# Reading a nanobody interface, swap by swap

The target is 6-carboxy-5,6,7,8-tetrahydropterin synthase from Gemmatimonadota, possibly just one domain of it. The binder is a 113-residue nanobody.

Target sequence: MFLLNVKASYDSAHFLRNYKGRCENLHGHHYVVEAGLAFDDVGEGGMAFDFTDAKRHLRAIAGELDHRNINDLEPFTTLEPSAENQARWIFEEMQGRLGEMAQHLVYVRVWETPNQWAQYSLKPTW

Starting nanobody: QVQLQESGGGLVQAGGSLRLSCAASGNEFGANPKGWYRQAPGKEREFVAAITNRGYTNYADSVKGRFTISRDNAKNTVYLQMNSLKPEDTAVYYCASMVRDYWGQGTQVTVSS

Predicted complex (target, then binder):
Amino acid sequence: MFLLNVKASYDSAHFLRNYKGRCENLHGHHYVVEAGLAFDDVGEGGMAFDFTDAKRHLRAIAGELDHRNINDLEPFTTLEPSAENQARWIFEEMQGRLGEMAQHLVYVRVWETPNQWAQYSLKPTW
Amino acid sequence: QVQLQESGGGLVQAGGSLRLSCAASGNEFGANPKGWYRQAPGKEREFVAAITNRGYTNYADSVKGRFTISRDNAKNTVYLQMNSLKPEDTAVYYCASMVRDYWGQGTQVTVSS
Repeated sequence: MFLLNVKASYDSAHFLRNYKGRCENLHGHHYVVEAGLAFDDVGEGGMAFDFTDAKRHLRAIAGELDHRNINDLEPFTTLEPSAENQARWIFEEMQGRLGEMAQHLVYVRVWETPNQWAQYSLKPTW
Repeated sequence: QVQLQESGGGLVQAGGSLRLSCAASGNEFGANPKGWYRQAPGKEREFVAAITNRGYTNYADSVKGRFTISRDNAKNTVYLQMNSLKPEDTAVYYCASMVRDYWGQGTQVTVSS
């Protein structure tokens, strides 16, 4: 089994509506987002999957968040824009954009800082 | 707990059209129907079409230009407009939420020559 990882980044602001503390006020982060895809075998040309398509889709999604207040974007107008919910939302966007290859998507991980991340996956990755 | 219900299948002559609908019971985030798969007898289930939260659409090559996926968020419903139907499109069509293991029960589409 092979695991392929692609990365993108976005600079965004947000605040949490139902939390008292620093996150209650508008603040910004440099987010790094990763998507992992798993394959049992390599395909034609000795590659399991062409990274270019997965990376292009992840970058397009990140670009829609970049330089934005996430609280202004659906579904985050009502859903808390935590790193956890961002990871799930990005996972679901990737599933649709990958189409037939969506079955290979294992996780999306959002680094809110270099030291902390939230991850969404359908199955445990540990 | 989340149920997806397909409707709109039936028997149609080649070249005809059908519109499939898929509605979710409930309104949990991530439970919305987002895609269609199909399974012909003796074959594996295959991807047909998907629509994302941002409205990005993806289609299998075999249906591009003939099928259109769309969404009505107010009704929590996804549609598949199938035009120029061929006998090869005969299958049970399933909608999916793309959240873990949520599939509808399927609706039969039969295209006669």

The site on the target is largely helical, centered on the stretch from R88 to R97, with loop residues such as P75, L79 and G99 nearby. Every structure and binding effect described here is inferred by computation, not observed.

Numbering is sequential along each chain and follows no antibody scheme. Swaps are always in the nanobody, and each mutant is built on and compared with the current lead, the best design so far.

## G30D

G30 in CDR1 only grazes the target's R88 and E92. What does an aspartate do here?

Result: Predicted binding is essentially unchanged, and the starting design remains the lead. D30 finds no lasting partner, which may be why its charge matters little.

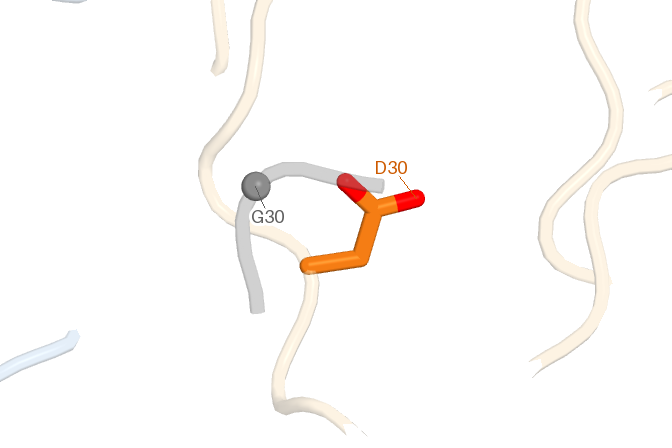
G30D, with the old binder overlaid on the new pose and no target residue near enough to draw; close-ups show old side chains in gray, new ones in orange and target residues in blue. The close-ups each come from a single predicted structure, whose polar contacts are dashed; a bond that most other predictions lack is treated as absent in the text.

## K34R

K34 in CDR1 has no stable contact with the target. How does arginine compare?

Result: Predicted affinity is about the same, so K34 stays. R34 forms a salt bridge with the target's E92, but an exposed ion pair may barely repay the cost of shedding water.

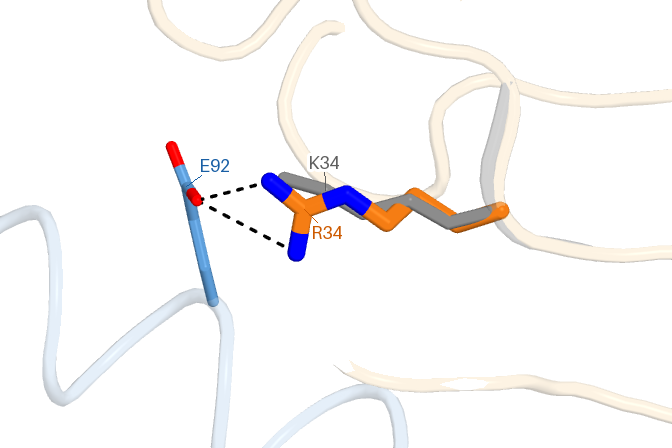
K34R with the target's E92.

## N53R

N53 in CDR2 makes a backbone hydrogen bond to the target's E93. What follows from a long, positive side chain here?

Result: The calculation disfavors it. The mutant has no reliable pose, so contacts cannot explain the loss.

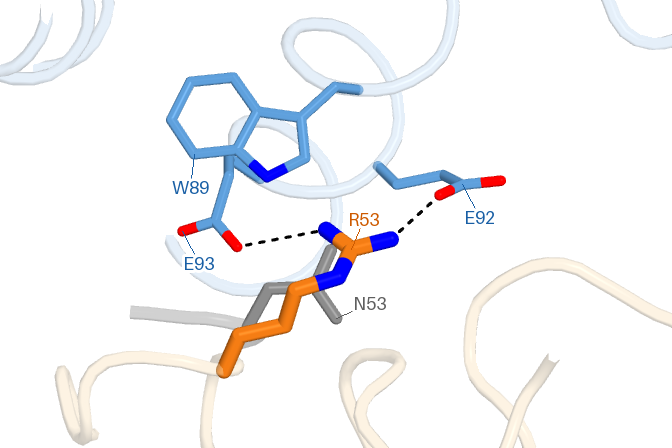
N53R with the target's W89, E92 and E93.

## A50D

A50 in CDR2 lightly brushes the target's G96. How does aspartate fare?

Result: Predicted binding is weaker, and the pose is uncertain. A carboxylate may be costly to bury against a glycine, which offers no countercharge.

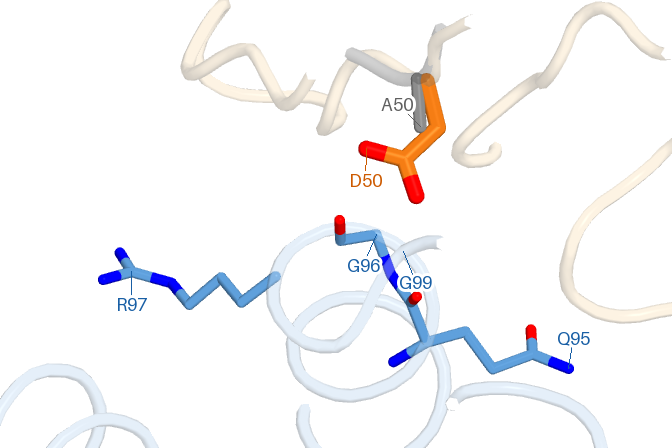
A50D, overlaid on the lead's pose, with the target's Q95, G96, R97 and G99.

## F29D + T52K

F29 in CDR1 rests on the target's P75, L79 and R88, with a backbone hydrogen bond to R88. T52 in CDR2 hydrogen-bonds to the target's E93 and lies against G96. What happens when both become charged?

Result: The pair is predicted to impair binding. No dependable pose emerges. Losing the ring or crowding the helix could be responsible, and the swaps cannot be separated.

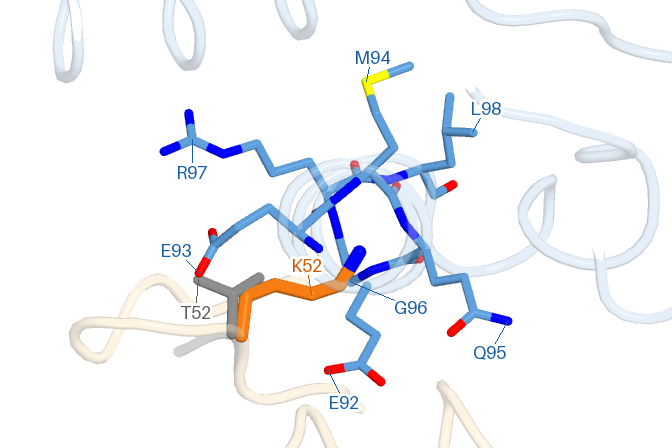
T52K, overlaid on the lead's pose, with the target's E92 through L98.

## T52A

T52 donates a hydrogen bond to the target's E93 and touches G96. What is the effect of trimming it to alanine?

Result: Predicted binding is much stronger, and T52A becomes the current lead. The hydrogen bond goes, but A52 nestles against E93 and G96, and the binder's N58 gains contact with the target's G99. A lone methyl group probably lets CDR2 fit the helix more snugly.

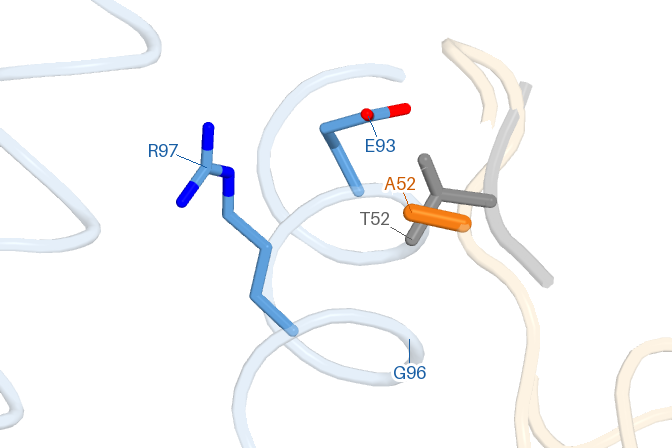
T52A with the target's E93, G96 and R97.

## G30S

G30 still just skims the target's R88 and E92. What does serine change?

Result: Predicted affinity is lower. S30 holds no lasting contact, and the binder's F29 loses the target's L79. The loop may shift, though it is unclear why serine costs something when aspartate earlier did not.

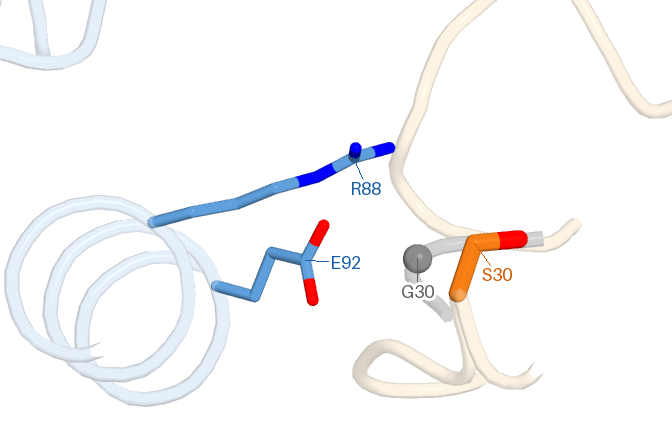
G30S with the target's R88 and E92.

## F29Y

F29 now lies against the target's P75, L79, R88 and W89. Does adding a hydroxyl matter?

Result: The predicted effect is neutral, and F29 stays. Y29 keeps P75 and W89 and hydrogen-bonds to W89, but gives up L79 and R88. The binder's M98 also loses its backbone hydrogen bond to the target's Q95. Gains and losses appear to cancel.

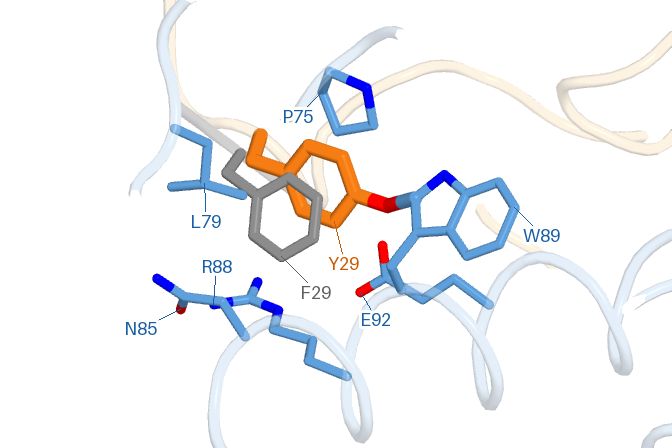
F29Y with the target's P75, L79, N85, R88, W89 and E92.

## N58T

N58 in CDR2 hydrogen-bonds to the backbone of the target's R97 and touches G99. How does threonine perform?

Result: It is predicted to impair binding. T58 keeps the G99 contact but not the hydrogen bond, probably because its hydroxyl cannot reach as far as the amide.

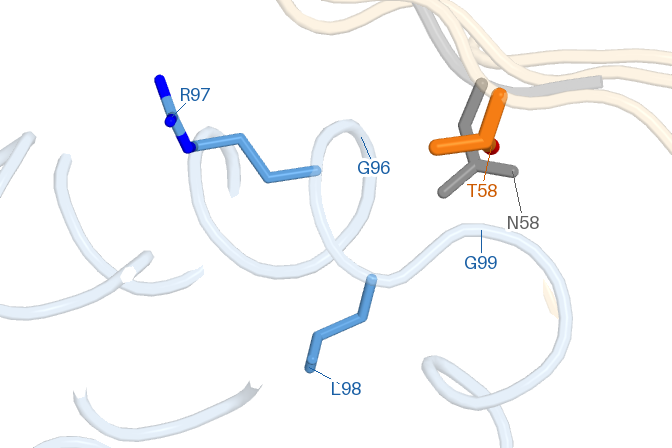
N58T with the target's G96, R97, L98 and G99.

## K34R + N58Y

K34 now grazes the target's E92, while N58 engages the R97 backbone and G99. What do two larger residues do?

Result: Predicted binding is far weaker, with no trustworthy pose. K34R alone was neutral in the starting design, so suspicion falls on the bulky tyrosine, though it is not tested alone.

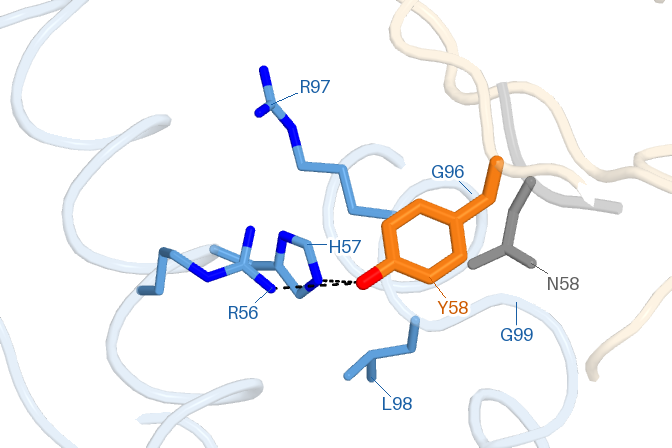
N58Y with the target's R56, H57 and G96 through G99.

## N53R with A52 in place

N53 retains its backbone hydrogen bond to the target's E93. How does arginine behave next to alanine at 52?

Result: The predicted effect is negative. R53 lies against the target's E92 and forms a salt bridge with it, and the binder's P33 and M98 gain the target's G96 and G99, respectively. However, the E93 bond goes, the binder's F29 loses R88 and its R54 loses W89. The new ion pair seems not to cover those losses.

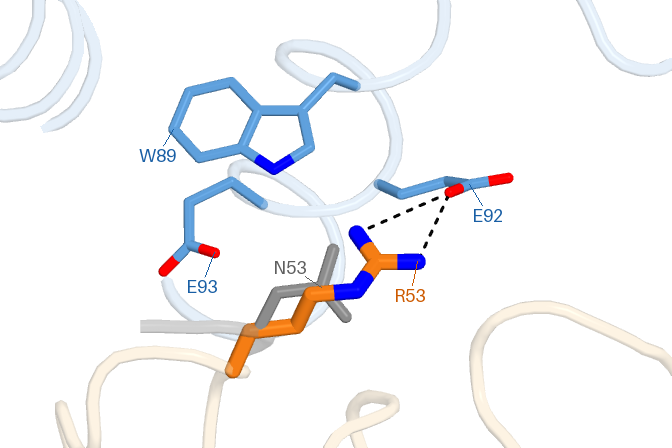
N53R with the target's W89, E92 and E93.

## G30P + V99S

G30 has only glancing contact with the target's R88 and E92. V99 in CDR3 leans on the target's E92 and makes a backbone hydrogen bond to Q95. What do proline and serine do together?

Result: The calculation favors the pair, and both swaps join the current lead. P30 settles on the target's P75 and L79, while S99 keeps E92 but drops the Q95 bond. The binder's F29 and A31 also reach E92, and its N32 makes a backbone hydrogen bond there. Proline may stiffen CDR1 usefully, but this mutant cannot apportion the credit.

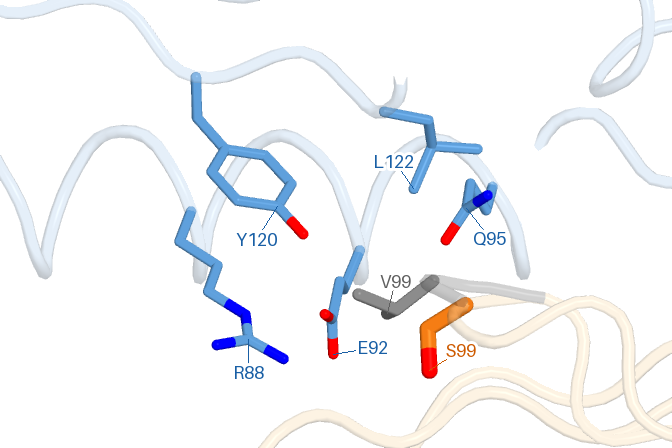
V99S with the target's R88, E92, Q95, Y120 and L122.

## P33A

P33 in CDR1 sits against the target's E92 and Q95. What comes of replacing its ring with a methyl group?

Result: Predicted affinity is higher, and A33 is carried into the current lead. It keeps Q95 and makes a backbone hydrogen bond to E92, plausibly because alanine has the backbone NH that proline lacks. The binder's A31, N32 and S99 give up their E92 interactions, while its A31, A50 and S99 gain the target's P75, G96 and L122, respectively.

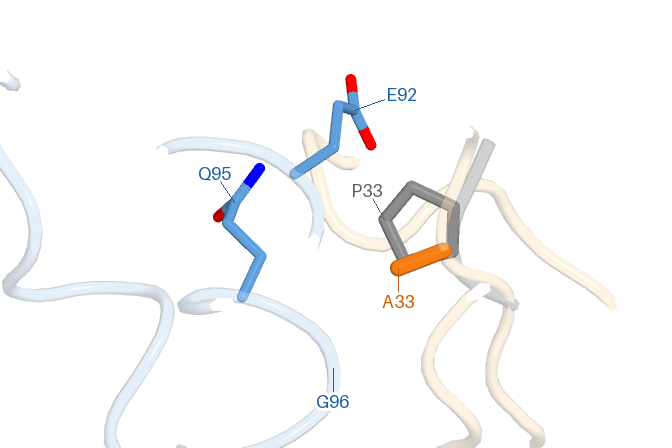
P33A with the target's E92, Q95 and G96.

## Y56L

Y56 in CDR2 lies against the target's H57 and R97. How does leucine compare?

Result: Predicted binding is weaker. L56 touches only R97, and the binder's N53 loses its backbone hydrogen bond to the target's E93. The broad aromatic ring probably spans H57 and R97 in a way leucine cannot.

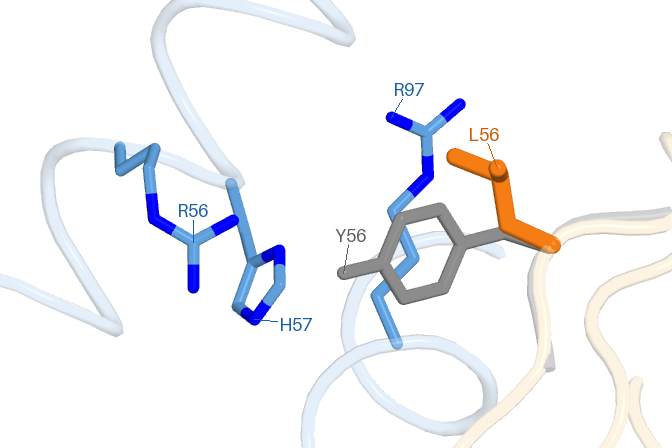
Y56L with the target's R56, H57 and R97.

## Y56V + N58I

Y56 contacts the target's H57 and R97, and N58 engages the R97 backbone and G99. What if both become branched and nonpolar?

Result: The calculation strongly disfavors this mutant, and its pose is unresolved. Removing both ring and amide fits the earlier losses at these positions, but each swap's share is unknown.

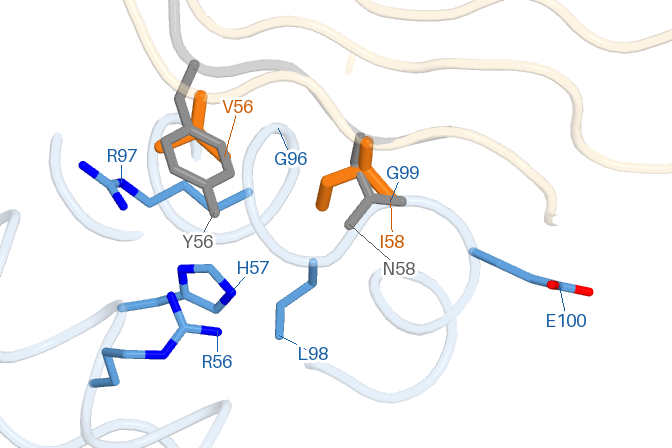
Y56V + N58I, overlaid on the lead's pose, with the target's R56, H57 and G96 through E100.

## S99V

S99 now touches the target's L122. What does returning to valine do?

Result: Predicted affinity is much lower. V99 contacts the target's E92, Q95 and Y120 and regains the backbone hydrogen bond to Q95. Yet the binder's A50, M98 and R100 lose the target's G96, G99 and Q103, respectively. Serine matters in this lead, perhaps because valine's bulk holds other parts of the interface apart.

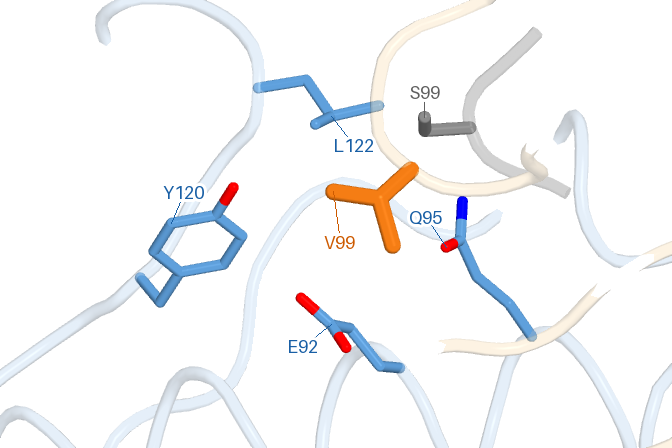
S99V with the target's E92, Q95, Y120 and L122.

## R100P

R100 in CDR3 rests on the target's Q103. How does proline fare here?

Result: The swap is predicted to impair binding. P100 merely grazes the target's L122, and the binder's P30, M98 and S99 lose the target's P75, G99 and L122, respectively. Proline lacks arginine's reach and may also bend CDR3 out of position.

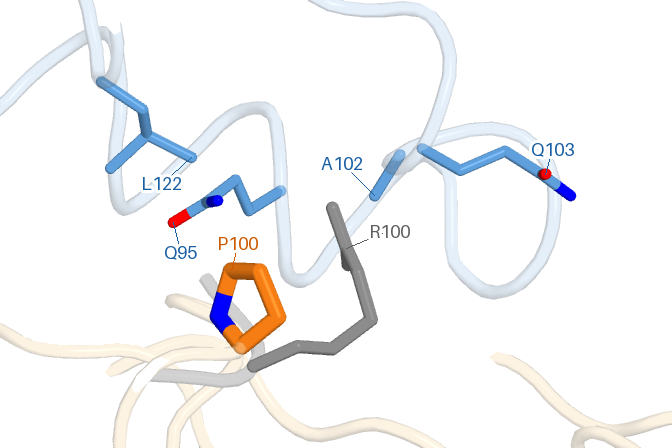
R100P with the target's Q95, A102, Q103 and L122.

## N32S

N32 in CDR1 now only brushes the target's E92. Does a shorter polar residue matter?

Result: Predicted binding holds level, and N32 stays. S32 is just as peripheral, which may explain the tie, although the binder's P30 loses the target's P75 and its R54 loses E64.

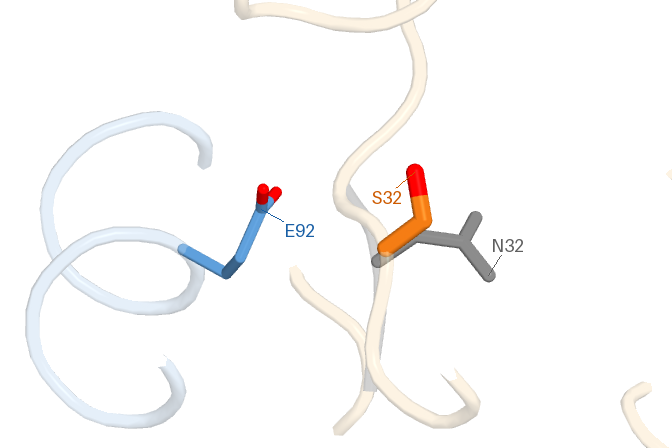
N32S with the target's E92.

## The final design

The best design overall carries G30P + P33A + T52A + V99S. Its predicted binding is far stronger than the starting nanobody's, and its interface is modelled with confidence.

Final nanobody: QVQLQESGGGLVQAGGSLRLSCAASGNEFPANAKGWYRQAPGKEREFVAAIANRGYTNYADSVKGRFTISRDNAKNTVYLQMNSLKPEDTAVYYCASMSRDYWGQGTQVTVSS

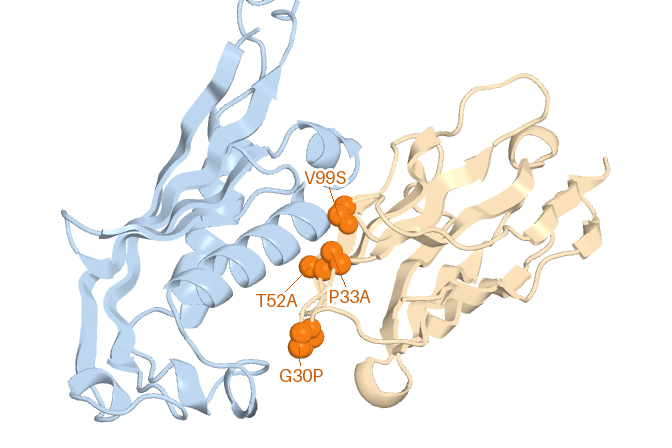
The whole final complex, with the target in pale blue, the binder in pale orange and side chains that differ from the start as orange spheres.

## What this target wants

The predictions favor small binder residues facing the target's helix from E92 to G96: alanine at 50 and 52, and alanine at 33, whose backbone bonds to E92. Serine is preferred over valine at 99, near the target's L122.

Around that center, they favor an aromatic residue at 29 by the target's W89, tyrosine at 56 across H57 and R97, asparagine at 53 and 58 for hydrogen bonds to E93 and the R97 backbone, and arginine at 100 by Q103. Proline at 30 meets the target's P75, though it is never tested alone. The binder's F47, R54 and M98 also contribute contacts, including a salt bridge from R54 to the target's E64, but are never varied.

The calculation argues against aspartate at 50, arginine at 53, serine at 30, proline at 100, and losing the ring at 56 or the amide at 58. New salt bridges to the target's E92 bring no predicted gain, so close fit appears to count for more here than added charge.